# Reading a nanobody interface on carboxymuconolactone decarboxylase

The target is a bacterial carboxymuconolactone decarboxylase. The site is a mostly helical surface, together with a loop near the N-terminus, and it mixes hydrophobic and charged side chains.

Target sequence: MKNQPPKRFTIFMDKYPEIANAYSALGDSVHKAGPLDEKTRALIKVAISGGARMEGAFHSHIKKARMLGVTREEVEHIVFLTLPTLGFPSMMTLLSWVEDLYKKK

The binder is a 124-residue nanobody that meets this site with its three CDR loops and part of its framework.

Starting sequence: QVQLVETGGGLVQPGGSLRLSCTASGFTFSNGDMNWVRQAPGKGLEWLSGIKPDDITTSYADSVKGRFTISRDNAKNTLYLQMNSLQPDDTAVYFCARLHMVGFGGEPDPDEYWGQGTQVTVSS

Modelled complex:
Amino acid sequence: MKNQPPKRFTIFMDKYPEIANAYSALGDSVHKAGPLDEKTRALIKVAISGGARMEGAFHSHIKKARMLGVTREEVEHIVFLTLPTLGFPSMMTLLSWVEDLYKKK
Amino acid sequence: QVQLVETGGGLVQPGGSLRLSCTASGFTFSNGDMNWVRQAPGKGLEWLSGIKPDDITTSYADSVKGRFTISRDNAKNTLYLQMNSLQPDDTAVYFCARLHMVGFGGEPDPDEYWGQGTQVTVSS
């Protein structure tokens, strides 16, 4: 077993349950608000977190997407789609984060 | 120290049923999502089902909808998976997991906790 001790996020949820519950409910409502299917939502969240350069969130969304059947090729395609908007250095950063995540496999 | 322990796996014939249990310790079980995830031989992890702290709000992968039922008992820190109409392609190691597939999407590096898994084998 390789479970870590509770991190800052879990400690926050325990300490501020009203905030944690409200935030969870907001997320659920957003998740159900439109017609996009689960795989499509997962891919878009990878793109959003990548565009925002949030490495931790980017890795987290890729992990979740993989469990929903998203392939590495699909993730890499999302990264390539950022090129015309984010530029080459940003795209290469995202690609390096994908490579790092798949190396752990 | 965080621990998740799955029980209830075993050998079952096609069409059969099993009920898996997962007992949690070392974290606040009742305040977050719990999930079942499986890994078939030679394959990656497949998310199957999740349940929110309210013990009512559930979600299922298409591959198991109508056959599997997730539930939890927050007073006992226990997660359950009732598996019906099992088929050979349900053969896998089944993991209990604390992870947020929905609701907290996008939070940087939320905690993930995993059990060691329990083997379910469906064969005649």

All structures and binding effects here are computed, not measured. Residues are numbered sequentially along each chain, without an antibody numbering scheme. Each design is made from the running best and compared with it, and every replacement is in the binder.

## CDR3 and CDR2 against the helices

The first design is H100F+G105D, and the predicted verdict is beneficial. In CDR3, F100 keeps the backbone hydrogen bond that histidine makes to target K64, and adds packing against target F9 and M13. G105 only grazes target H61 and K64, whereas D105 rests against target K45 and H61 and forms a salt bridge with K45. Binder K52 also gains a hydrogen bond to target S24.

A nonpolar ring beside hydrophobic residues and an acid beside a lysine both make chemical sense, but their contributions cannot be separated. Both replacements are carried forward.

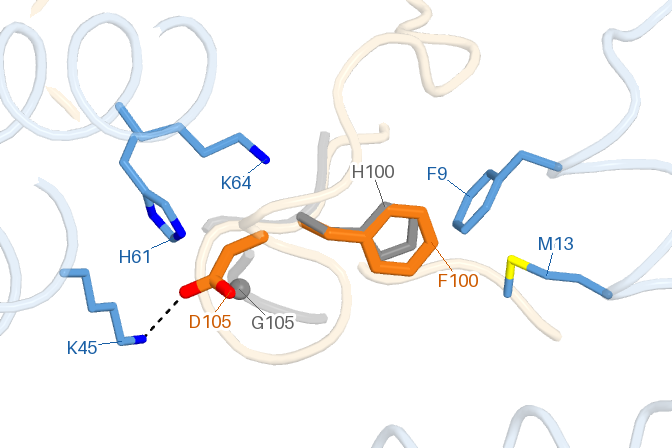
H100F+G105D, with old side chains in gray, new ones in orange, and target F9, M13, K45, H61 and K64 in blue. Here and below, any dashes link polar atoms that lie close in one sampled model; some don't hold up in repeat predictions, and the text doesn't count them.

The F100W+F104I variant should, by prediction, bind far less tightly than the running best. Before the change, binder F100 lies against target F9 and M13, while binder F104 spans target F9, M13, A20, Y23 and S24. The variant cannot be placed reliably, so its contacts are unknown. Tryptophan may crowd this patch, isoleucine may cover too little of it, or both.

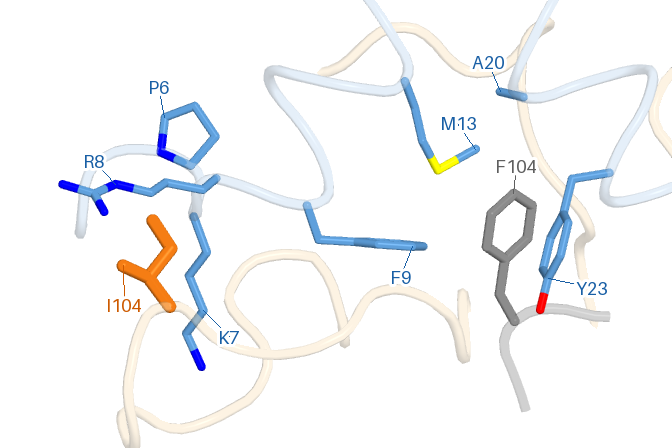
F104I laid onto the earlier design's pose, with target residues including F9, M13, A20 and Y23.

The K52H variant is expected to lose much of its affinity for the target. K52, in CDR2, forms a salt bridge with target D28 and a hydrogen bond to target S24. No dependable pose emerges with histidine, which is shorter and mostly uncharged, and so probably a poor partner for the aspartate. Lysine stays.

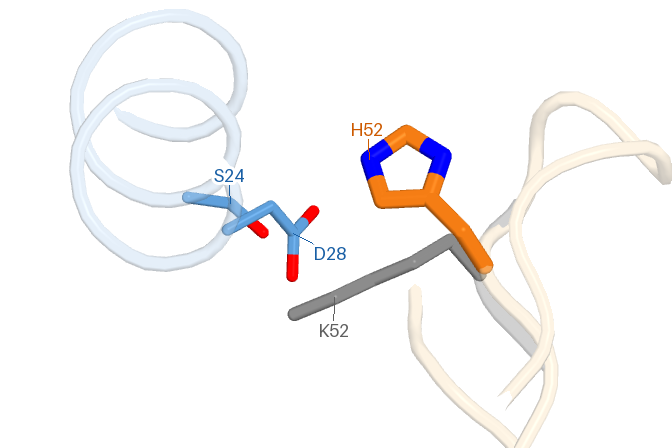
K52H superimposed on the earlier design's pose, beside target S24 and D28.

## CDR3 around target F9

The E107W variant's computed binding outperforms that of the running best. Binder E107 already touches target F9. Tryptophan keeps that contact and adds a backbone hydrogen bond to target S60. Elsewhere, binder D111 gains a hydrogen bond to the backbone of target T10, and binder Q1 loses contact with target N3. An aromatic ring is plausibly a better neighbor for phenylalanine than a carboxylate is. E107W is carried forward.

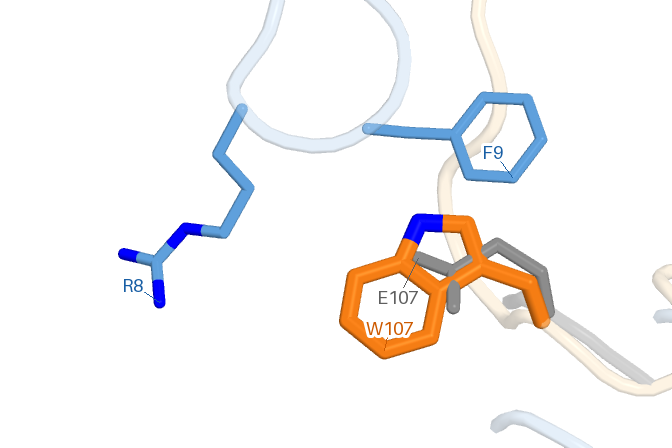
E107W beside target R8 and F9.

The thing to know about F104E is that it greatly weakens the predicted interaction. The binder's phenylalanine sits among target F9, M13, A20, Y23 and S24, and the glutamate variant has no trustworthy placement. Burying a charge on this largely nonpolar surface would mean stripping away its water for little return, which may explain the result. F104 is retained.

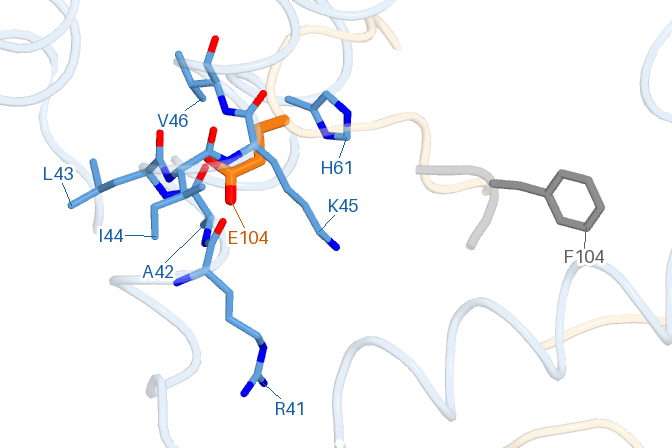
F104E laid onto the earlier design's pose, with target R41 through V46 and H61.

From what the model says, P110M likely diminishes binding sharply. Binder P110 rests on target F9, while methionine lies against target S60. Binder W107 also loses its contact with F9, and binder K52 its hydrogen bond to target S24. New contacts from binder Q1 and V2 to target N3 and Q4 do not appear to compensate. Proline restricts the backbone, so it may hold CDR3 in a shape that fits around F9. It stays.

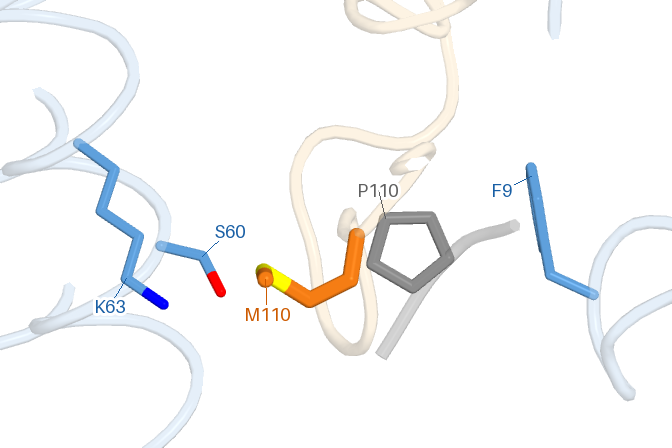
P110M with target F9, S60 and K63.

## Contacts with target H31 and the N-terminal loop

For T58V+V102W, the computed verdict is inconsequential. In CDR2, T58 has no consistent contact with the target, and valine only brushes target K32. In CDR3, V102 touches target G27 and H31, while tryptophan keeps H31 and donates a hydrogen bond to target D28. There seems to be room for a larger residue here, but the pair brings no net benefit and is not kept.

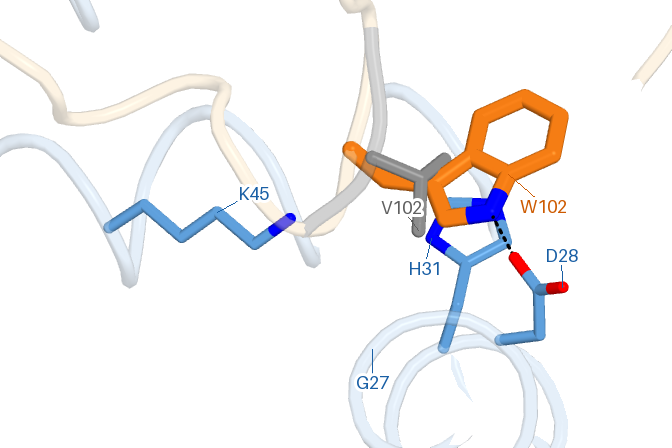
V102W with target G27, D28, H31 and K45.

The Y113F variant is predicted to bind more tightly than the running best. At the end of CDR3, tyrosine makes only glancing contact with target P6 and T10. Phenylalanine settles against N3 and P6 in the target's N-terminal loop, although binder F104 loses contact with target M13. Removing the hydroxyl may let the ring sit closer to the loop. Y113F joins H100F, G105D and E107W in the running best.

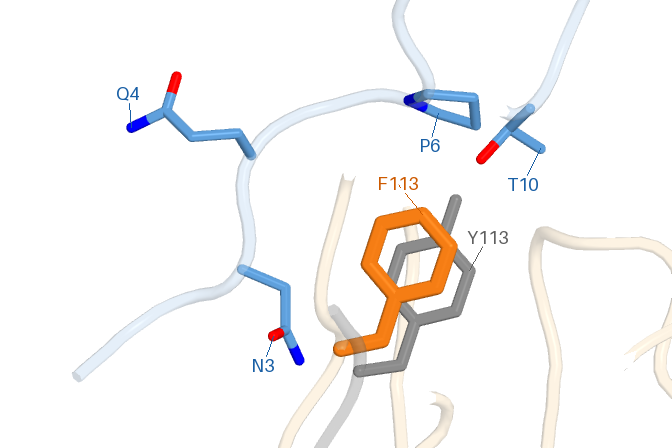
Y113F with target N3, Q4, P6 and T10.

## CDR3 along the target's first helix

The F100D+F104V variant is expected to suffer a large loss of affinity. In the running best, both phenylalanines touch target F9, with F100 also reaching target M13 and F104 reaching target Y23 and S24. The variant yields no reliable complex. It puts a charge at one hydrophobic position and a much smaller side chain at the other, and either could be responsible. Neither is kept.

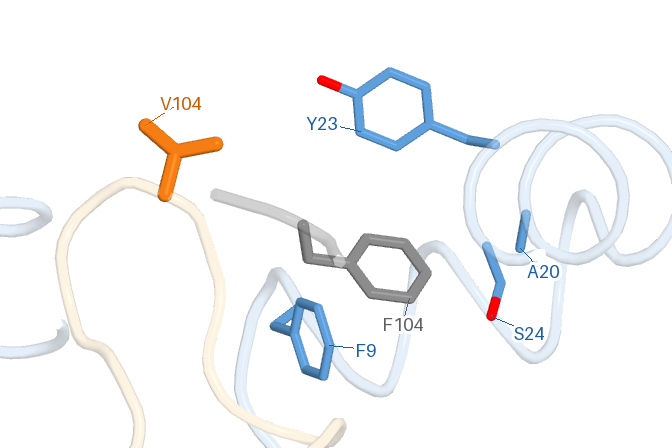
F104V superimposed on the earlier design's pose, with target F9, A20, Y23 and S24.

The W107F variant's modelled binding parallels that of the running best. Tryptophan lies across target R8, F9 and F12. Phenylalanine keeps only F9, while binder F104 regains target M13. This suggests that a ring against F9 supplies most of what the position offers, though the regained contact could be offsetting a loss. W107 remains.

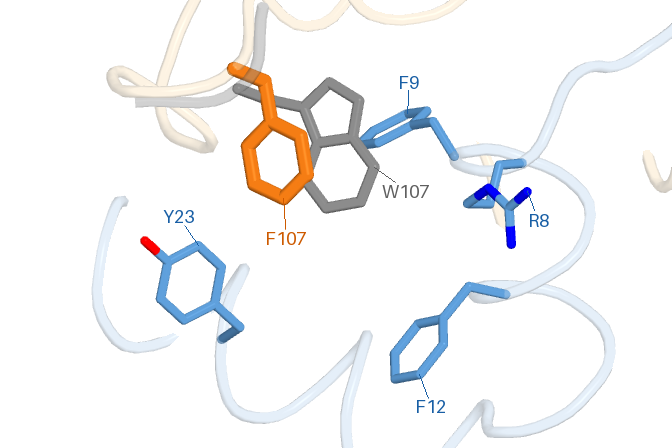
W107F with target R8, F9, F12 and Y23.

What matters about R98Y is that it severely weakens the computed interaction. R98, at the base of CDR3, forms a hydrogen bond to target T10, and the tyrosine variant cannot be positioned with any certainty. A rigid, neutral ring may fail to reproduce arginine's flexible reach, or may disturb the loop it supports. Arginine stays.

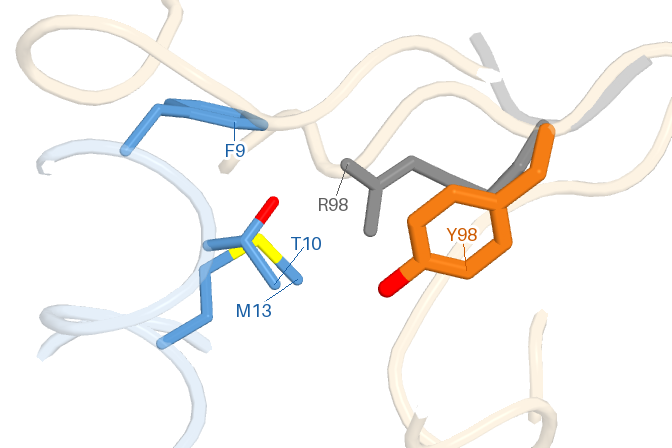
R98Y laid onto the earlier design's pose, with target F9, T10 and M13.

According to the model, F100W+D111G likely reduces binding by a wide margin. Binder D111 lies against target K7 and F9 and forms hydrogen bonds to the backbone of target K7 and T10, as well as to the T10 side chain. Binder F100 covers target F9 and M13. The variant's arrangement is unresolved. Glycine removes the carboxylate and may loosen the loop, but the bulkier ring at position 100 could also be at fault. Both are dropped.

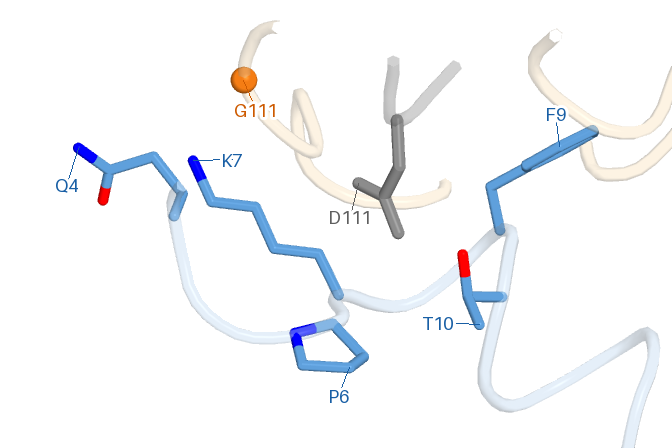
D111G superimposed on the earlier design's pose, with target Q4, P6, K7, F9 and T10.

For W107Y, the predicted verdict is no real change. Tyrosine keeps tryptophan's contact with target F9 and gives up target R8 and F12. Binder Q116 gains a hydrogen bond to the backbone of target M1, while binder L99 and W114 lose contact with target M67. Tryptophan, phenylalanine and tyrosine fare alike here, so having a ring seems to matter more than which ring it is. The running best keeps W107.

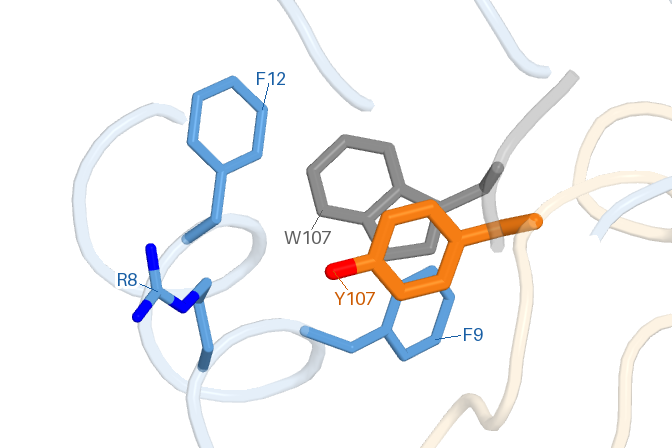
W107Y with target R8, F9 and F12.

## CDR3 among the target's polar groups

The W107L+D109Q variant should, in the model, bind much less tightly than the running best. Binder W107 covers target R8, F9 and F12, and binder D109 forms a salt bridge with target K63. No convincing pose is found for the variant. Leucine lacks a flat aromatic face and glutamine lacks a charge, and this design cannot tell those losses apart. Neither is carried forward.

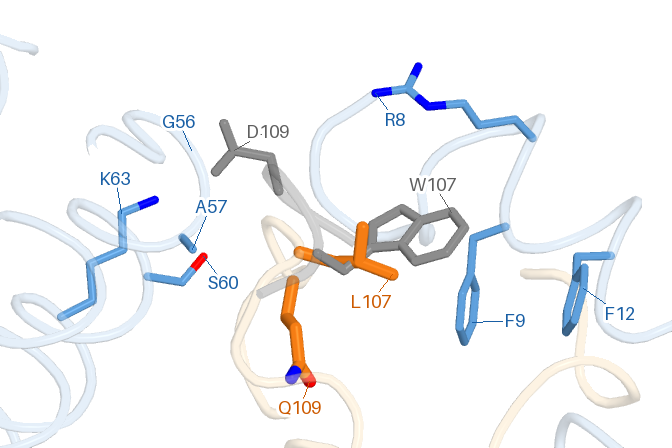
W107L+D109Q with target residues including R8, F9, F12, S60 and K63.

The F104Y variant is expected to keep the affinity of the running best. Like phenylalanine, tyrosine sits against target F9, Y23 and S24, and it adds a hydrogen bond to the backbone of target A20. Preserving the ring probably preserves the fit, while the new bond may only repay the cost of taking the hydroxyl out of water. F104 stays.

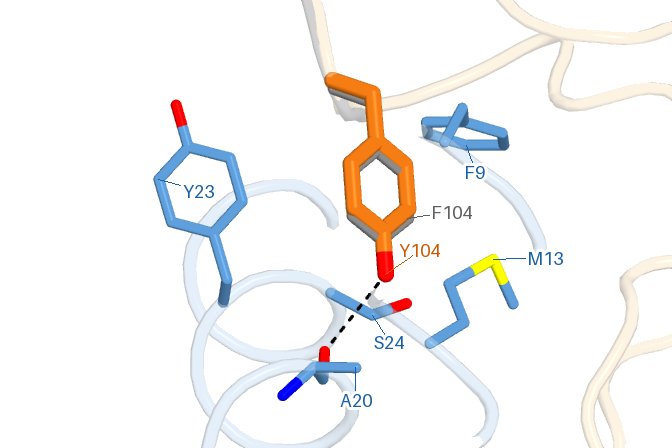
F104Y with target F9, M13, A20, Y23 and S24.

The D105Y+P108E variant's predicted binding falls far short of the running best. Tyrosine still touches target K45 and H61, but loses aspartate's salt bridge to K45 and the backbone hydrogen bond to H61. Binder P108 rests on target G56, whereas glutamate only skims target K7, R8, F9 and G56. Hydrogen bonds from binder T28 to target D14 and from binder D111 to the backbone of target T10 also disappear. The lost charge pair, a more flexible loop, or both could account for this. Neither replacement is kept.

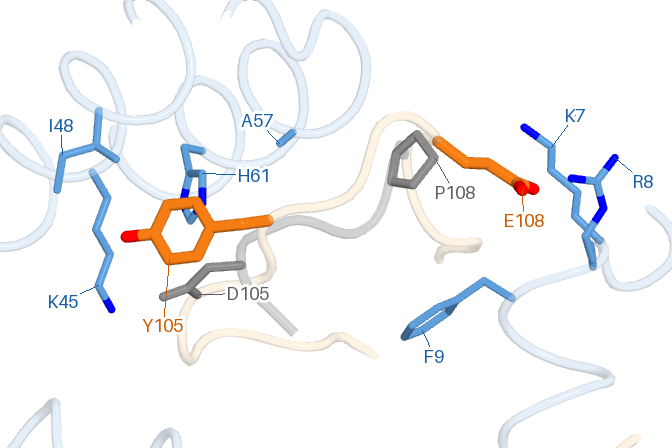
D105Y+P108E with target residues including K7, R8, F9, K45 and H61.

The point about D109Y is that it greatly weakens the modelled interaction. Aspartate pairs with target K63, and with tyrosine the binder has no well-defined position on the target. Both designs that remove this charge fare poorly, which suggests that the salt bridge matters, although tyrosine's bulk may contribute here. D109 is retained.

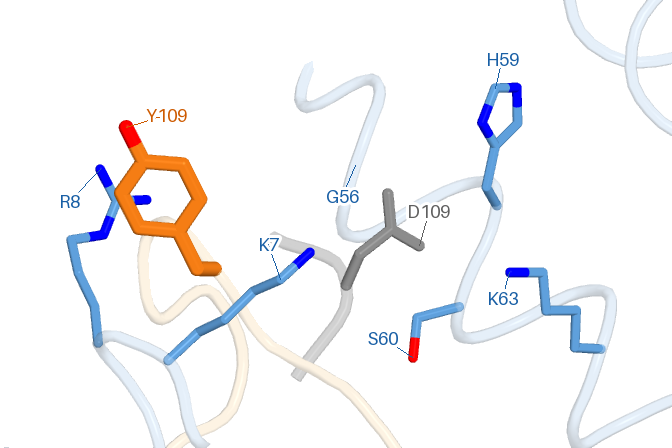
D109Y laid onto the earlier design's pose, with target residues including K7, R8, S60 and K63.

Going by the model, D111Y likely diminishes binding substantially. The compact aspartate forms hydrogen bonds with target K7 and T10, where the N-terminal loop enters the first helix. The variant gives no credible pose to inspect. A large ring probably cannot reproduce that close polar fit, a reading consistent with the earlier design containing D111G. Aspartate stays.

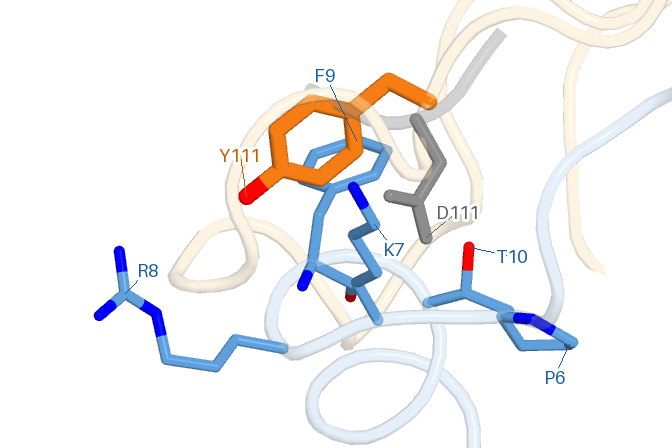
D111Y superimposed on the earlier design's pose, with target P6 through T10.

## The whole interface

The best design overall is H100F+G105D+E107W+Y113F. It is predicted to bind far better than the start, and its interface is modelled with confidence.

Final sequence: QVQLVETGGGLVQPGGSLRLSCTASGFTFSNGDMNWVRQAPGKGLEWLSGIKPDDITTSYADSVKGRFTISRDNAKNTLYLQMNSLQPDDTAVYFCARLFMVGFDGWPDPDEFWGQGTQVTVSS

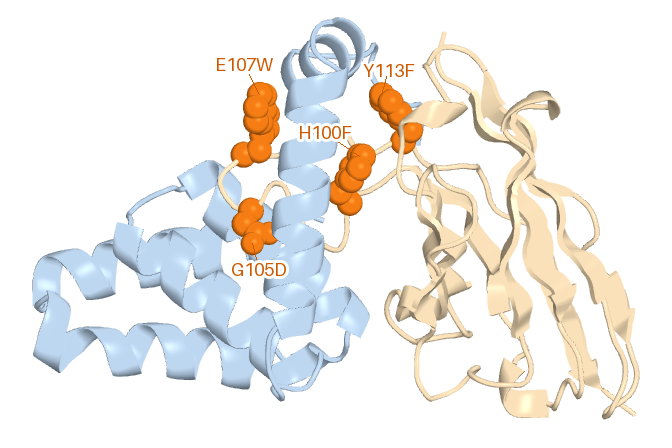
The final complex, with the target in pale blue, the binder in pale orange and the side chains that differ from the start as orange spheres.

The predictions favor aromatic CDR3 side chains gathered around target F9. Binder position 104 accepts phenylalanine or tyrosine, and position 107 accepts either of those or tryptophan. Phenylalanine looks suitable at 100, although that position is never changed alone. At 113, facing the target's N-terminal loop, phenylalanine is preferred to tyrosine.

Around those rings, they favor matched polar partners: binder K52 with target D28, binder D109 with target K63, and binder R98 and D111 with target T10. Binder D105 opposite target K45 fits the pattern, with support only from paired replacements. Proline is favored at 110 and possibly at 108, perhaps for loop shape. The binder's framework also covers target M67 and L68, and CDR1 forms hydrogen bonds to target D14, but no design tests those binder positions.

The predictions argue against putting acids at binder position 104 and probably 100, trading the rings for smaller aliphatic side chains (seen only in pairs), removing the charges that form salt bridges, and placing a bulky ring at 98, 109 or 111.